# Side-chain replacements in a minibinder against a Pseudomonadaceae SAVED-domain protein

The target was a SMODS-associated and fused to various effectors (SAVED) domain-containing protein from Pseudomonadaceae, possibly represented by a single domain.

Target sequence: MKTEPVINLTKFKVTPELASFGVHDLSNWKEFQEIRSLLYYPDPPNREQIAQRVERLTAIALREAKKTGSTQVLVSCPPWMLSPLCKELLYLNMQPVVTFTKSNNDKGVTVISLVNAA

Starting minibinder, 72 residues: MSAKEQDMLFKLMVEHMRANGVDEKITQKHIKAYKAAKSKSERMDVFKQMAEHFPVEQFLALVKRARRIANQ

Structure prediction before any mutation:
Amino acid sequence: MKTEPVINLTKFKVTPELASFGVHDLSNWKEFQEIRSLLYYPDPPNREQIAQRVERLTAIALREAKKTGSTQVLVSCPPWMLSPLCKELLYLNMQPVVTFTKSNNDKGVTVISLVNAA
Amino acid sequence: MSAKEQDMLFKLMVEHMRANGVDEKITQKHIKAYKAAKSKSERMDVFKQMAEHFPVEQFLALVKRARRIANQ
Repeated sequence: MKTEPVINLTKFKVTPELASFGVHDLSNWKEFQEIRSLLYYPDPPNREQIAQRVERLTAIALREAKKTGSTQVLVSCPPWMLSPLCKELLYLNMQPVVTFTKSNNDKGVTVISLVNAA
Repeated sequence: MSAKEQDMLFKLMVEHMRANGVDEKITQKHIKAYKAAKSKSERMDVFKQMAEHFPVEQFLALVKRARRIANQ
């Protein structure tokens, strides 16, 4: 059962499973394509790099929120980004959420719920 | 967002609206709404309505400036 729309701020397209929780893809496909590079760190990050990418991800989320009225944002990012990204989203009154999953050897990974990331 | 940060953001948003020729009736409506707001949440709702007059990038620039000024 889904009751509130959730912005997909991850590098993956929304599956039917995630859609059942209210998650929707960004309306701006170029910004969706950009997310992969914003989340990719081939070398150890520095604070400025993290801050700039968090700022950009936050802007993308806010633009989608203005279009759709969504107040929840699904995030999936490296650990060093999670705290600063959640902090900026909460600062702007958007609720970051993450998936809670369970492994099933026969069927892989199942999403059980969305939980507040901060 | 602290109350101090909200007040500074509101000031900057009003200034920006006036500088860019937004109808003063609209600006006064937001001023009245902000003064009537009883909570941080209600003040955030006013910002959401005011933000309809701004590109996202401009709004975030004002948020960044307000945060910097309020926390000097």

The site was largely helical. The binder's fourth helix laid Val56, Phe59, Leu60 and Val63 across a nonpolar surface formed by target Ala59, Leu62, Tyr91 and Leu92. Around it, binder Glu57, Lys64 and Arg67 formed salt bridges with target Arg63, Glu55 and Glu88, respectively. The binder's third helix ran past target Lys66 and Asn93, and its N-terminus met target Tyr91.

All structures and binding changes described here were predicted by computation, and none was measured. Each round made replacements in the best design so far.

## 1. Leu60

The first round put glutamine in place of Leu60, a fourth-helix residue that rested on target Ala59, Leu62 and Leu92. Applied to the starting design, the replacement was predicted to disfavor binding strongly and was dropped. No reliable bound arrangement emerged. This version of the binder probably relied on the leucine too heavily to accept a polar amide against nonpolar neighbors.

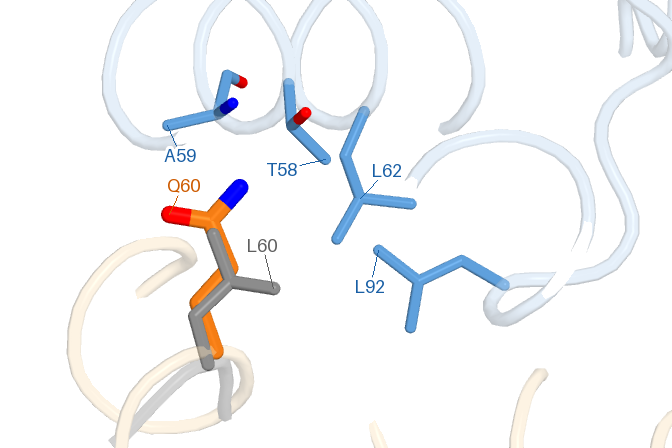
Glutamine (orange) in place of Leu60 (gray), overlaid on the earlier design's pose, with target Thr58, Ala59, Leu62 and Leu92 (blue). These views use one predicted model apiece and draw its polar contacts as dashes; the description keeps to bonds found in a majority of the models.

## 2. Ala51

Leucine was tried in place of Ala51, in the third helix, whose backbone hydrogen-bonded to target Lys66. In this variant the modelled interaction was greatly strengthened, and it became the best design so far. Leu51 kept the bond and packed against target Leu62 and Lys66, while binder Glu57 gained a salt bridge to target Arg56. The larger side chain likely covered nonpolar surface that alanine could not reach.

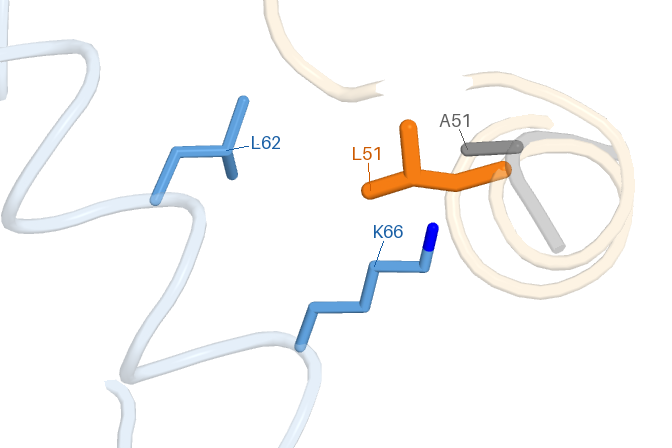
Leucine in place of Ala51, with target Leu62 and Lys66.

## 3. Leu60

With Leu51 present, glutamine again went in place of Leu60, which now touched target Ala59 and Leu62. This made for a far worse predicted binder, and leucine stayed. The variant could not be placed with confidence, suggesting that the added packing at binder position 51 was not enough to compensate.

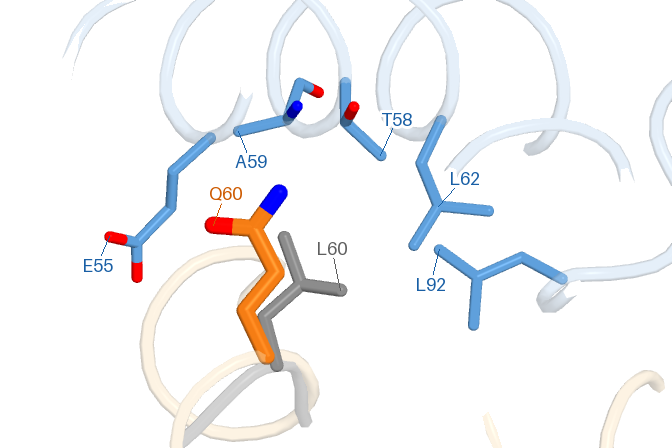
Glutamine in place of Leu60, overlaid on the earlier pose, with target Glu55, Thr58, Ala59, Leu62 and Leu92.

## 4. Lys48 and Glu52

This round combined tyrosine in place of Lys48 with glutamine in place of Glu52. The old third-helix residues only grazed target Thr71 and Lys66, respectively. Once both were replaced, the design became a tighter binder in the model, and the pair was carried forward.

Tyr48 lay against target Leu62 and hydrogen-bonded to the backbone of target Leu92. Gln52 bonded to the backbone of target Lys66, while binder Leu51 lost its own hydrogen bond to that residue. A ring tipped with a hydroxyl plausibly suited the edge of a nonpolar patch, although the gain could not be assigned to either replacement alone.

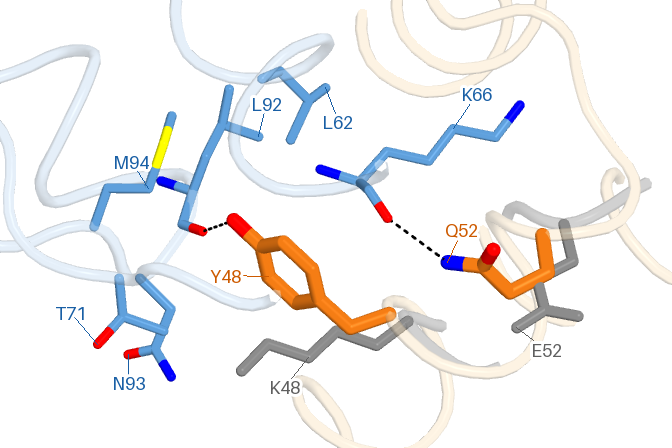
Tyrosine in place of Lys48 and glutamine in place of Glu52, with target Leu62, Lys66, Thr71 and Leu92.

## 5. Leu60 and Arg67

Aspartate in place of Leu60 was paired with lysine in place of Arg67. The leucine contacted target Ala59 and Leu62, and the arginine at this stage leaned on target Tyr91. The variant was computed to bind far worse and was set aside. It yielded no trustworthy pose. Burying a carboxylate against nonpolar residues was a likely cost, but the lysine may also have contributed.

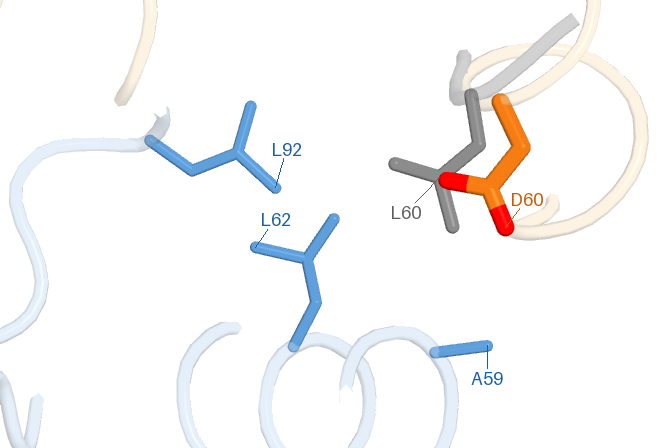
Aspartate in place of Leu60, overlaid on the earlier pose, with target Ala59, Leu62 and Leu92.

## 6. Arg67

Isoleucine in place of Arg67 altered a fourth-helix contact with target Tyr91. The replacement strongly disfavored predicted binding, so arginine remained. Ile67 still touched the tyrosine, but binder Glu5 stopped packing against it, and binder Leu51 regained its backbone bond to target Lys66. Arginine's length and positive charge near target Glu88 may both have mattered.

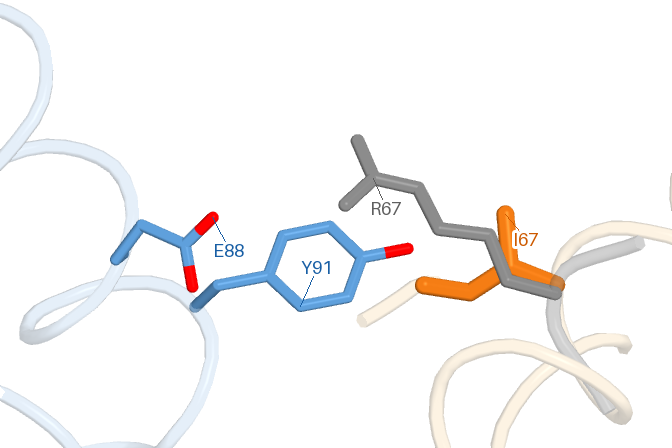
Isoleucine in place of Arg67, with target Glu88 and Tyr91.

## 7. Met1

Valine was put in place of Met1, which lay against target Tyr91 at the binder's N-terminus. In this variant the computed interaction was greatly weakened, and methionine was retained. Valine touched the same tyrosine, so the contacts did not explain the loss.

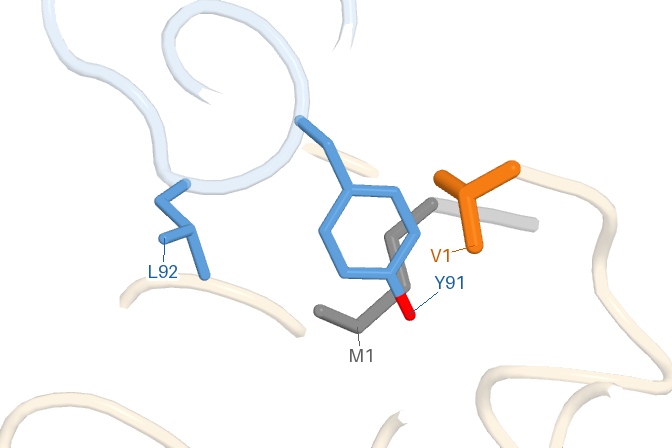
Valine in place of Met1, with target Tyr91 and Leu92.

## 8. Asp45

Glutamate in place of Asp45 lengthened a third-helix side chain that had no persistent contact with the target. It made for an essentially unchanged binder in the prediction and was not adopted. Glutamate likewise found no stable partner, which probably accounted for the result.

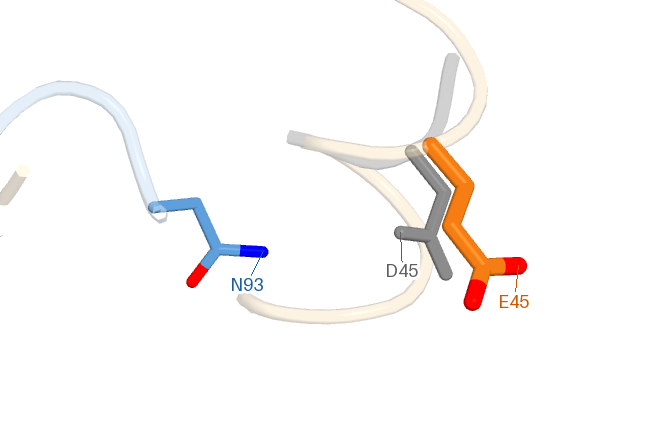
Glutamate in place of Asp45, with target Asn93.

## 9. Ser41

Aspartate was introduced in place of Ser41, a third-helix residue that just brushed target Asn93. The design became a tighter predicted binder and took over as the best so far. Asp41 hydrogen-bonded to that asparagine, presumably because its carboxylate reached farther than the serine hydroxyl and offered a good acceptor.

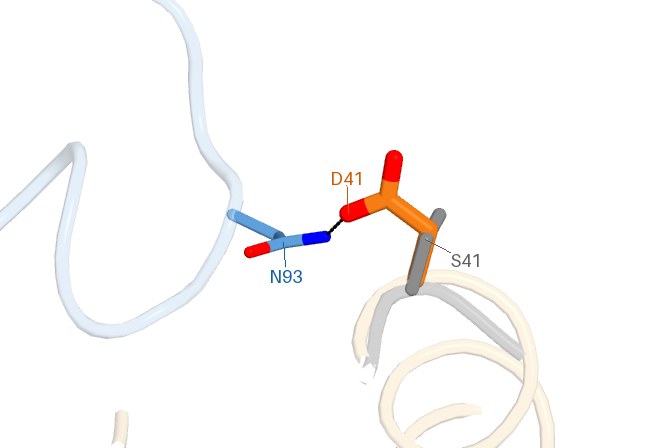
Aspartate in place of Ser41, with target Asn93.

## 10. Phe54

Methionine went in place of Phe54, a loop residue whose backbone hydrogen-bonded to target Lys66. The variant was expected to bind about as well, and phenylalanine stayed. The bond persisted, and binder Val56 gained packing against the same lysine. A main-chain contact could apparently be supplied by either residue.

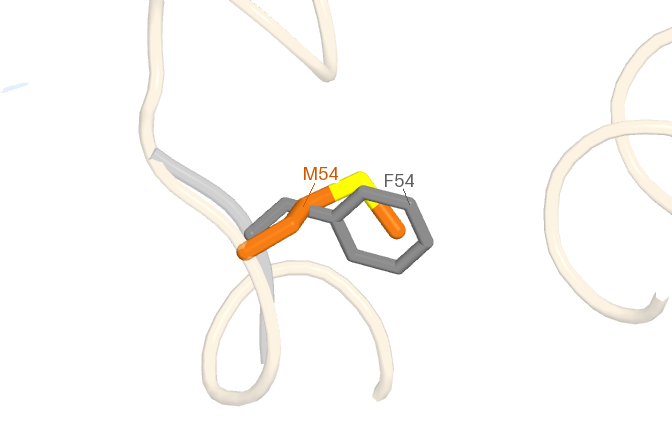
Methionine in place of Phe54, with no target residue near enough to be drawn.

## 11. Pro55 and Leu60

Serine in place of Pro55 accompanied glutamine in place of Leu60. The loop proline skimmed target Lys66, and the leucine sat on target Ala59 and Leu62. Applied to the best design so far, the pair was roughly neutral for predicted binding and was not kept.

Ser55 remained marginal. Gln60 preserved the leucine's contacts and hydrogen-bonded to the backbone of target Glu55. Binder Glu57 gained a salt bridge to target Arg56, while binder Leu51 lost contact with target Leu62. In contrast to rounds 1 and 3, the remodelled third helix may have held the binder where glutamine could satisfy its amide, though a contribution from serine could not be excluded.

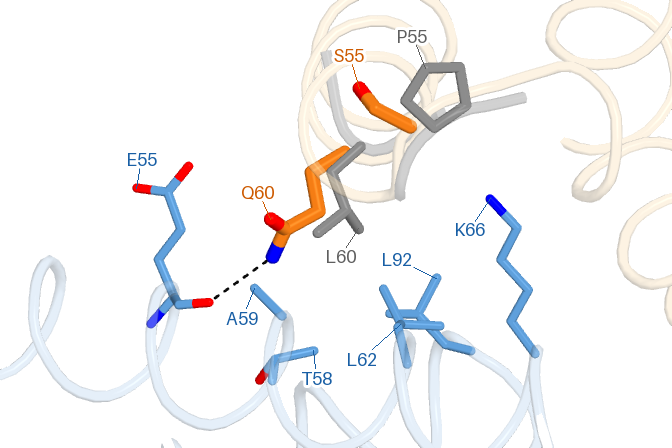
Glutamine in place of Leu60 and serine in place of Pro55, with target Glu55, Ala59, Leu62 and Lys66.

## 12. Glu5 and Asp41

Leucine was put in place of Glu5, and isoleucine in place of Asp41. The first-helix glutamate had packed against and hydrogen-bonded to target Tyr91, and the aspartate had bonded to target Asn93. The modelled interaction was much weakened, and both replacements were discarded.

Leu5 retained only the packing, and Ile41 made no lasting contact. Binder Gln52 lost its bond to target Lys66 as binder Leu51 regained one, and binder Val63 left target Leu92. The inability of nonpolar side chains to hydrogen-bond was a plausible cause, but their separate effects were unresolved.

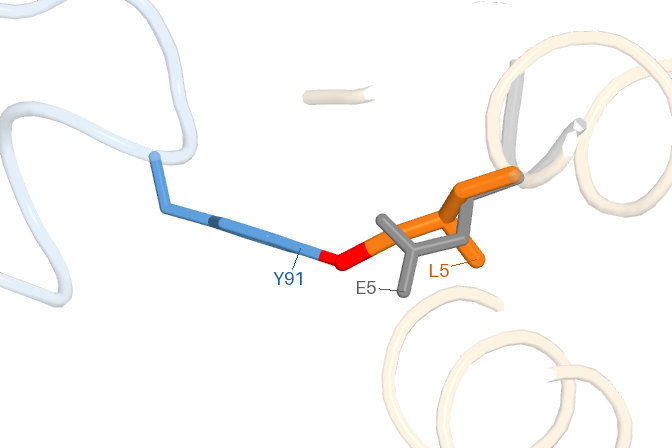
Leucine in place of Glu5, with target Tyr91.

## 13. Leu51

Aspartate was tried in place of Leu51, which packed against target Leu62 and Lys66. This made for a far worse predicted binder, and leucine was kept. No dependable complex was obtained. Together with round 2, the result suggested that the position needed nonpolar bulk more than a charge complementary to the lysine.

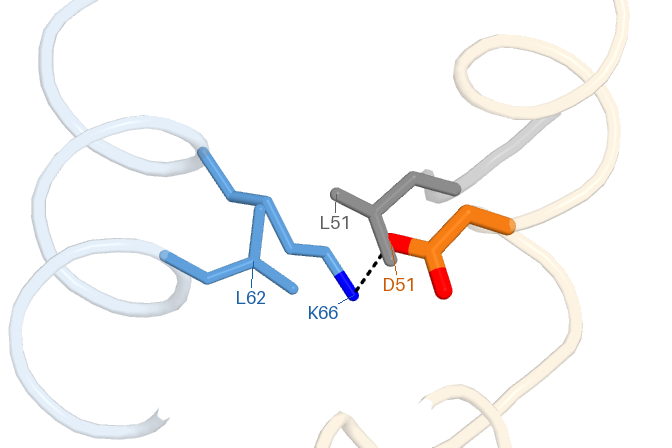
Aspartate in place of Leu51, with target Leu62 and Lys66.

## 14. Asp45 and Phe54

Alanine in place of Asp45, which lacked a regular target partner, was combined with methionine in place of Phe54, whose backbone bonded to target Lys66. The modelled binder became neither appreciably tighter nor weaker, and neither replacement was adopted. Ala45 stayed out of steady contact and Met54 kept the bond, consistent with neither side chain contributing much.

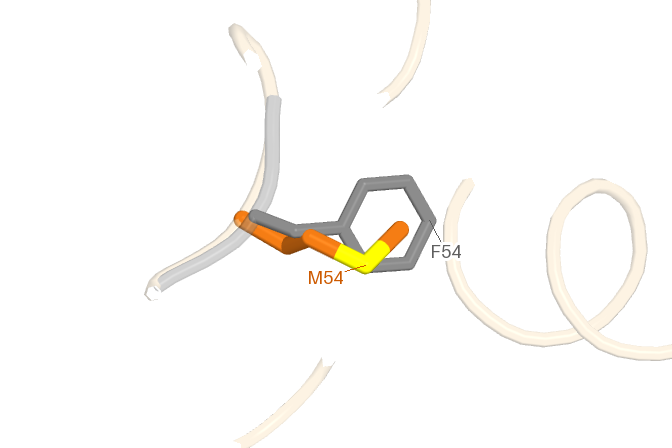
Methionine in place of Phe54, with no target residue close enough to show.

## 15. Asp45

Alanine in place of Asp45 was then examined alone, removing a carboxylate with no sustained target contact. The variant was predicted to bind about the same, and aspartate remained. Alanine was equally unengaged, so neither charge nor length seemed important here.

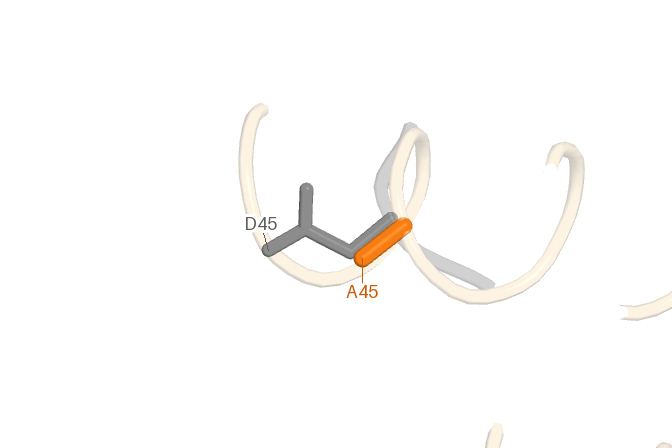
Alanine in place of Asp45, with no target residue within drawing distance.

## 16. Tyr48

Serine went in place of Tyr48, which contacted target Leu62 and bonded to the backbone of target Leu92. The replacement heavily disfavored computed binding and was rejected. Ser48 held no stable contact, and the hydrogen bonds from binder Asp41 to target Asn93 and binder Gln52 to target Lys66 also vanished. The ring probably both carried the hydroxyl to its partner and steadied the third helix against the target.

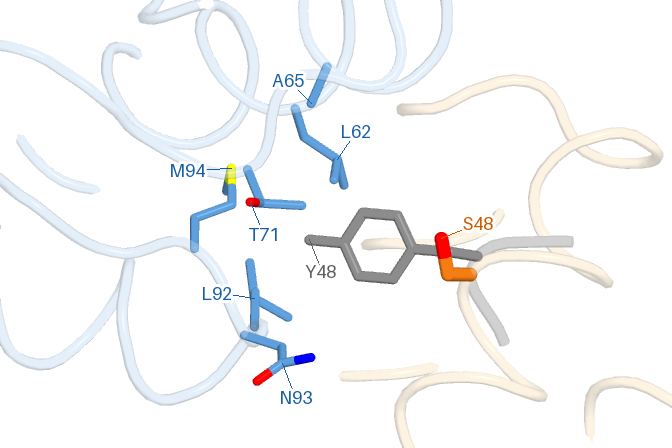
Serine in place of Tyr48, with target Leu62, Ala65, Thr71, Leu92, Asn93 and Met94.

## 17. Pro55

Serine alone was put in place of Pro55, which lightly touched target Lys66. The predicted interaction was essentially preserved, and proline stayed. Serine made the same glancing contact, while binder Gln52 lost its bond to the lysine's backbone, suggesting that this bond was dispensable.

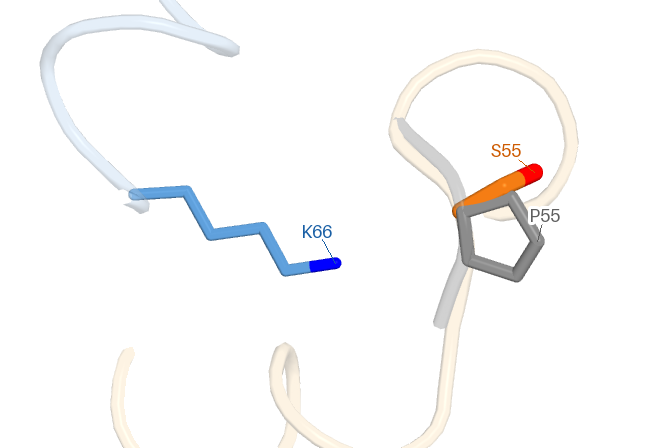
Serine in place of Pro55, with target Lys66.

## 18. Gln52 and Val56

Tyrosine in place of Gln52 was combined with tryptophan in place of Val56. The glutamine had bonded to the backbone of target Lys66, and the valine had nestled against target Ala59, Leu62 and Arg63. With both replacements, the design became a much weaker predicted binder and was not retained.

The binder took a different pose, with Tyr52 on target Arg36. Binder Trp56 lay against target Glu34, Ser37 and Leu38 and made a backbone hydrogen bond to that serine. Tryptophan may have been too large for the original site, although its effect was not separated from the tyrosine's.

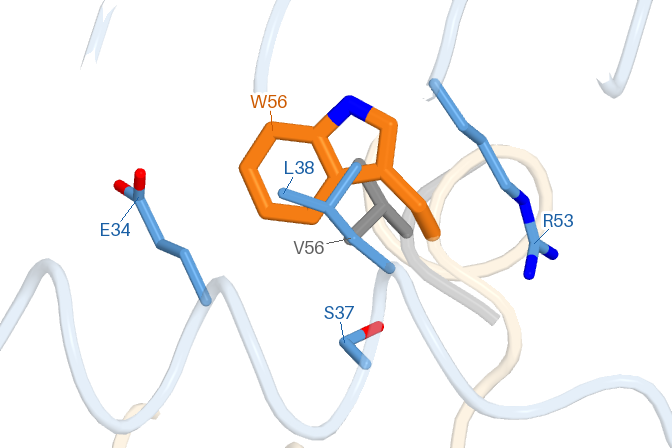
Tryptophan in place of Val56, with the old binder overlaid on the new pose beside target Glu34, Ser37, Leu38 and Arg53.

## The best design and the target's preferences

The best design overall came from round 9. It differed from the start by Asp41, Tyr48, Leu51 and Gln52, ranked far above it, and had a confidently predicted interface.

Final sequence: MSAKEQDMLFKLMVEHMRANGVDEKITQKHIKAYKAAKSKDERMDVFYQMLQHFPVEQFLALVKRARRIANQ

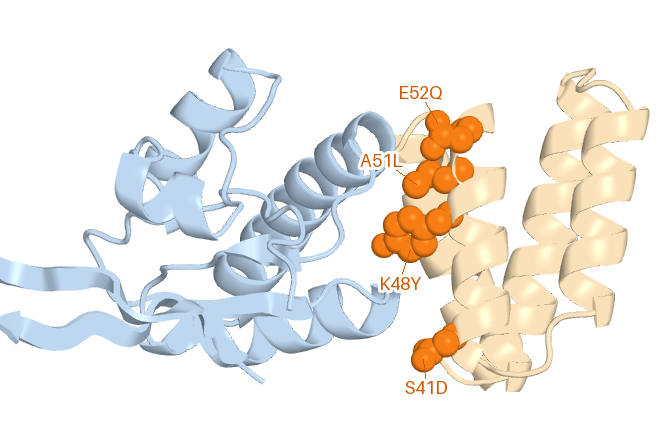
The final complex, with the target in pale blue, the binder in pale orange and the side chains differing from the start as orange spheres.

The predictions favored nonpolar coverage of target Ala59, Leu62 and Leu92, supplied by binder Met44, Leu51, Val56, Phe59, Leu60 and Val63. Beside this core they favored tyrosine at binder position 48, for packing and hydrogen bonding, and aspartate at 41, facing target Asn93. Target Tyr91 was best served by binder Met1 and Arg67, and possibly by the hydrogen bond from binder Glu5. Salt bridges from binder Glu57, Lys64 and Arg67 bordered the final interface, though Glu57 and Lys64, like Met44, Phe59 and Val63, were never varied.

The predictions disfavored a small or acidic residue at binder position 51, serine at 48, and shorter, branched side chains at 1 and 67. Polar residues at 60 were risky, with glutamine tolerated only in a later design alongside Ser55. Paired aromatics at 52 and 56, and paired nonpolar residues at 5 and 41, also fared poorly. Binder positions 45, 54 and 55 accepted the replacements tried with little change in predicted binding.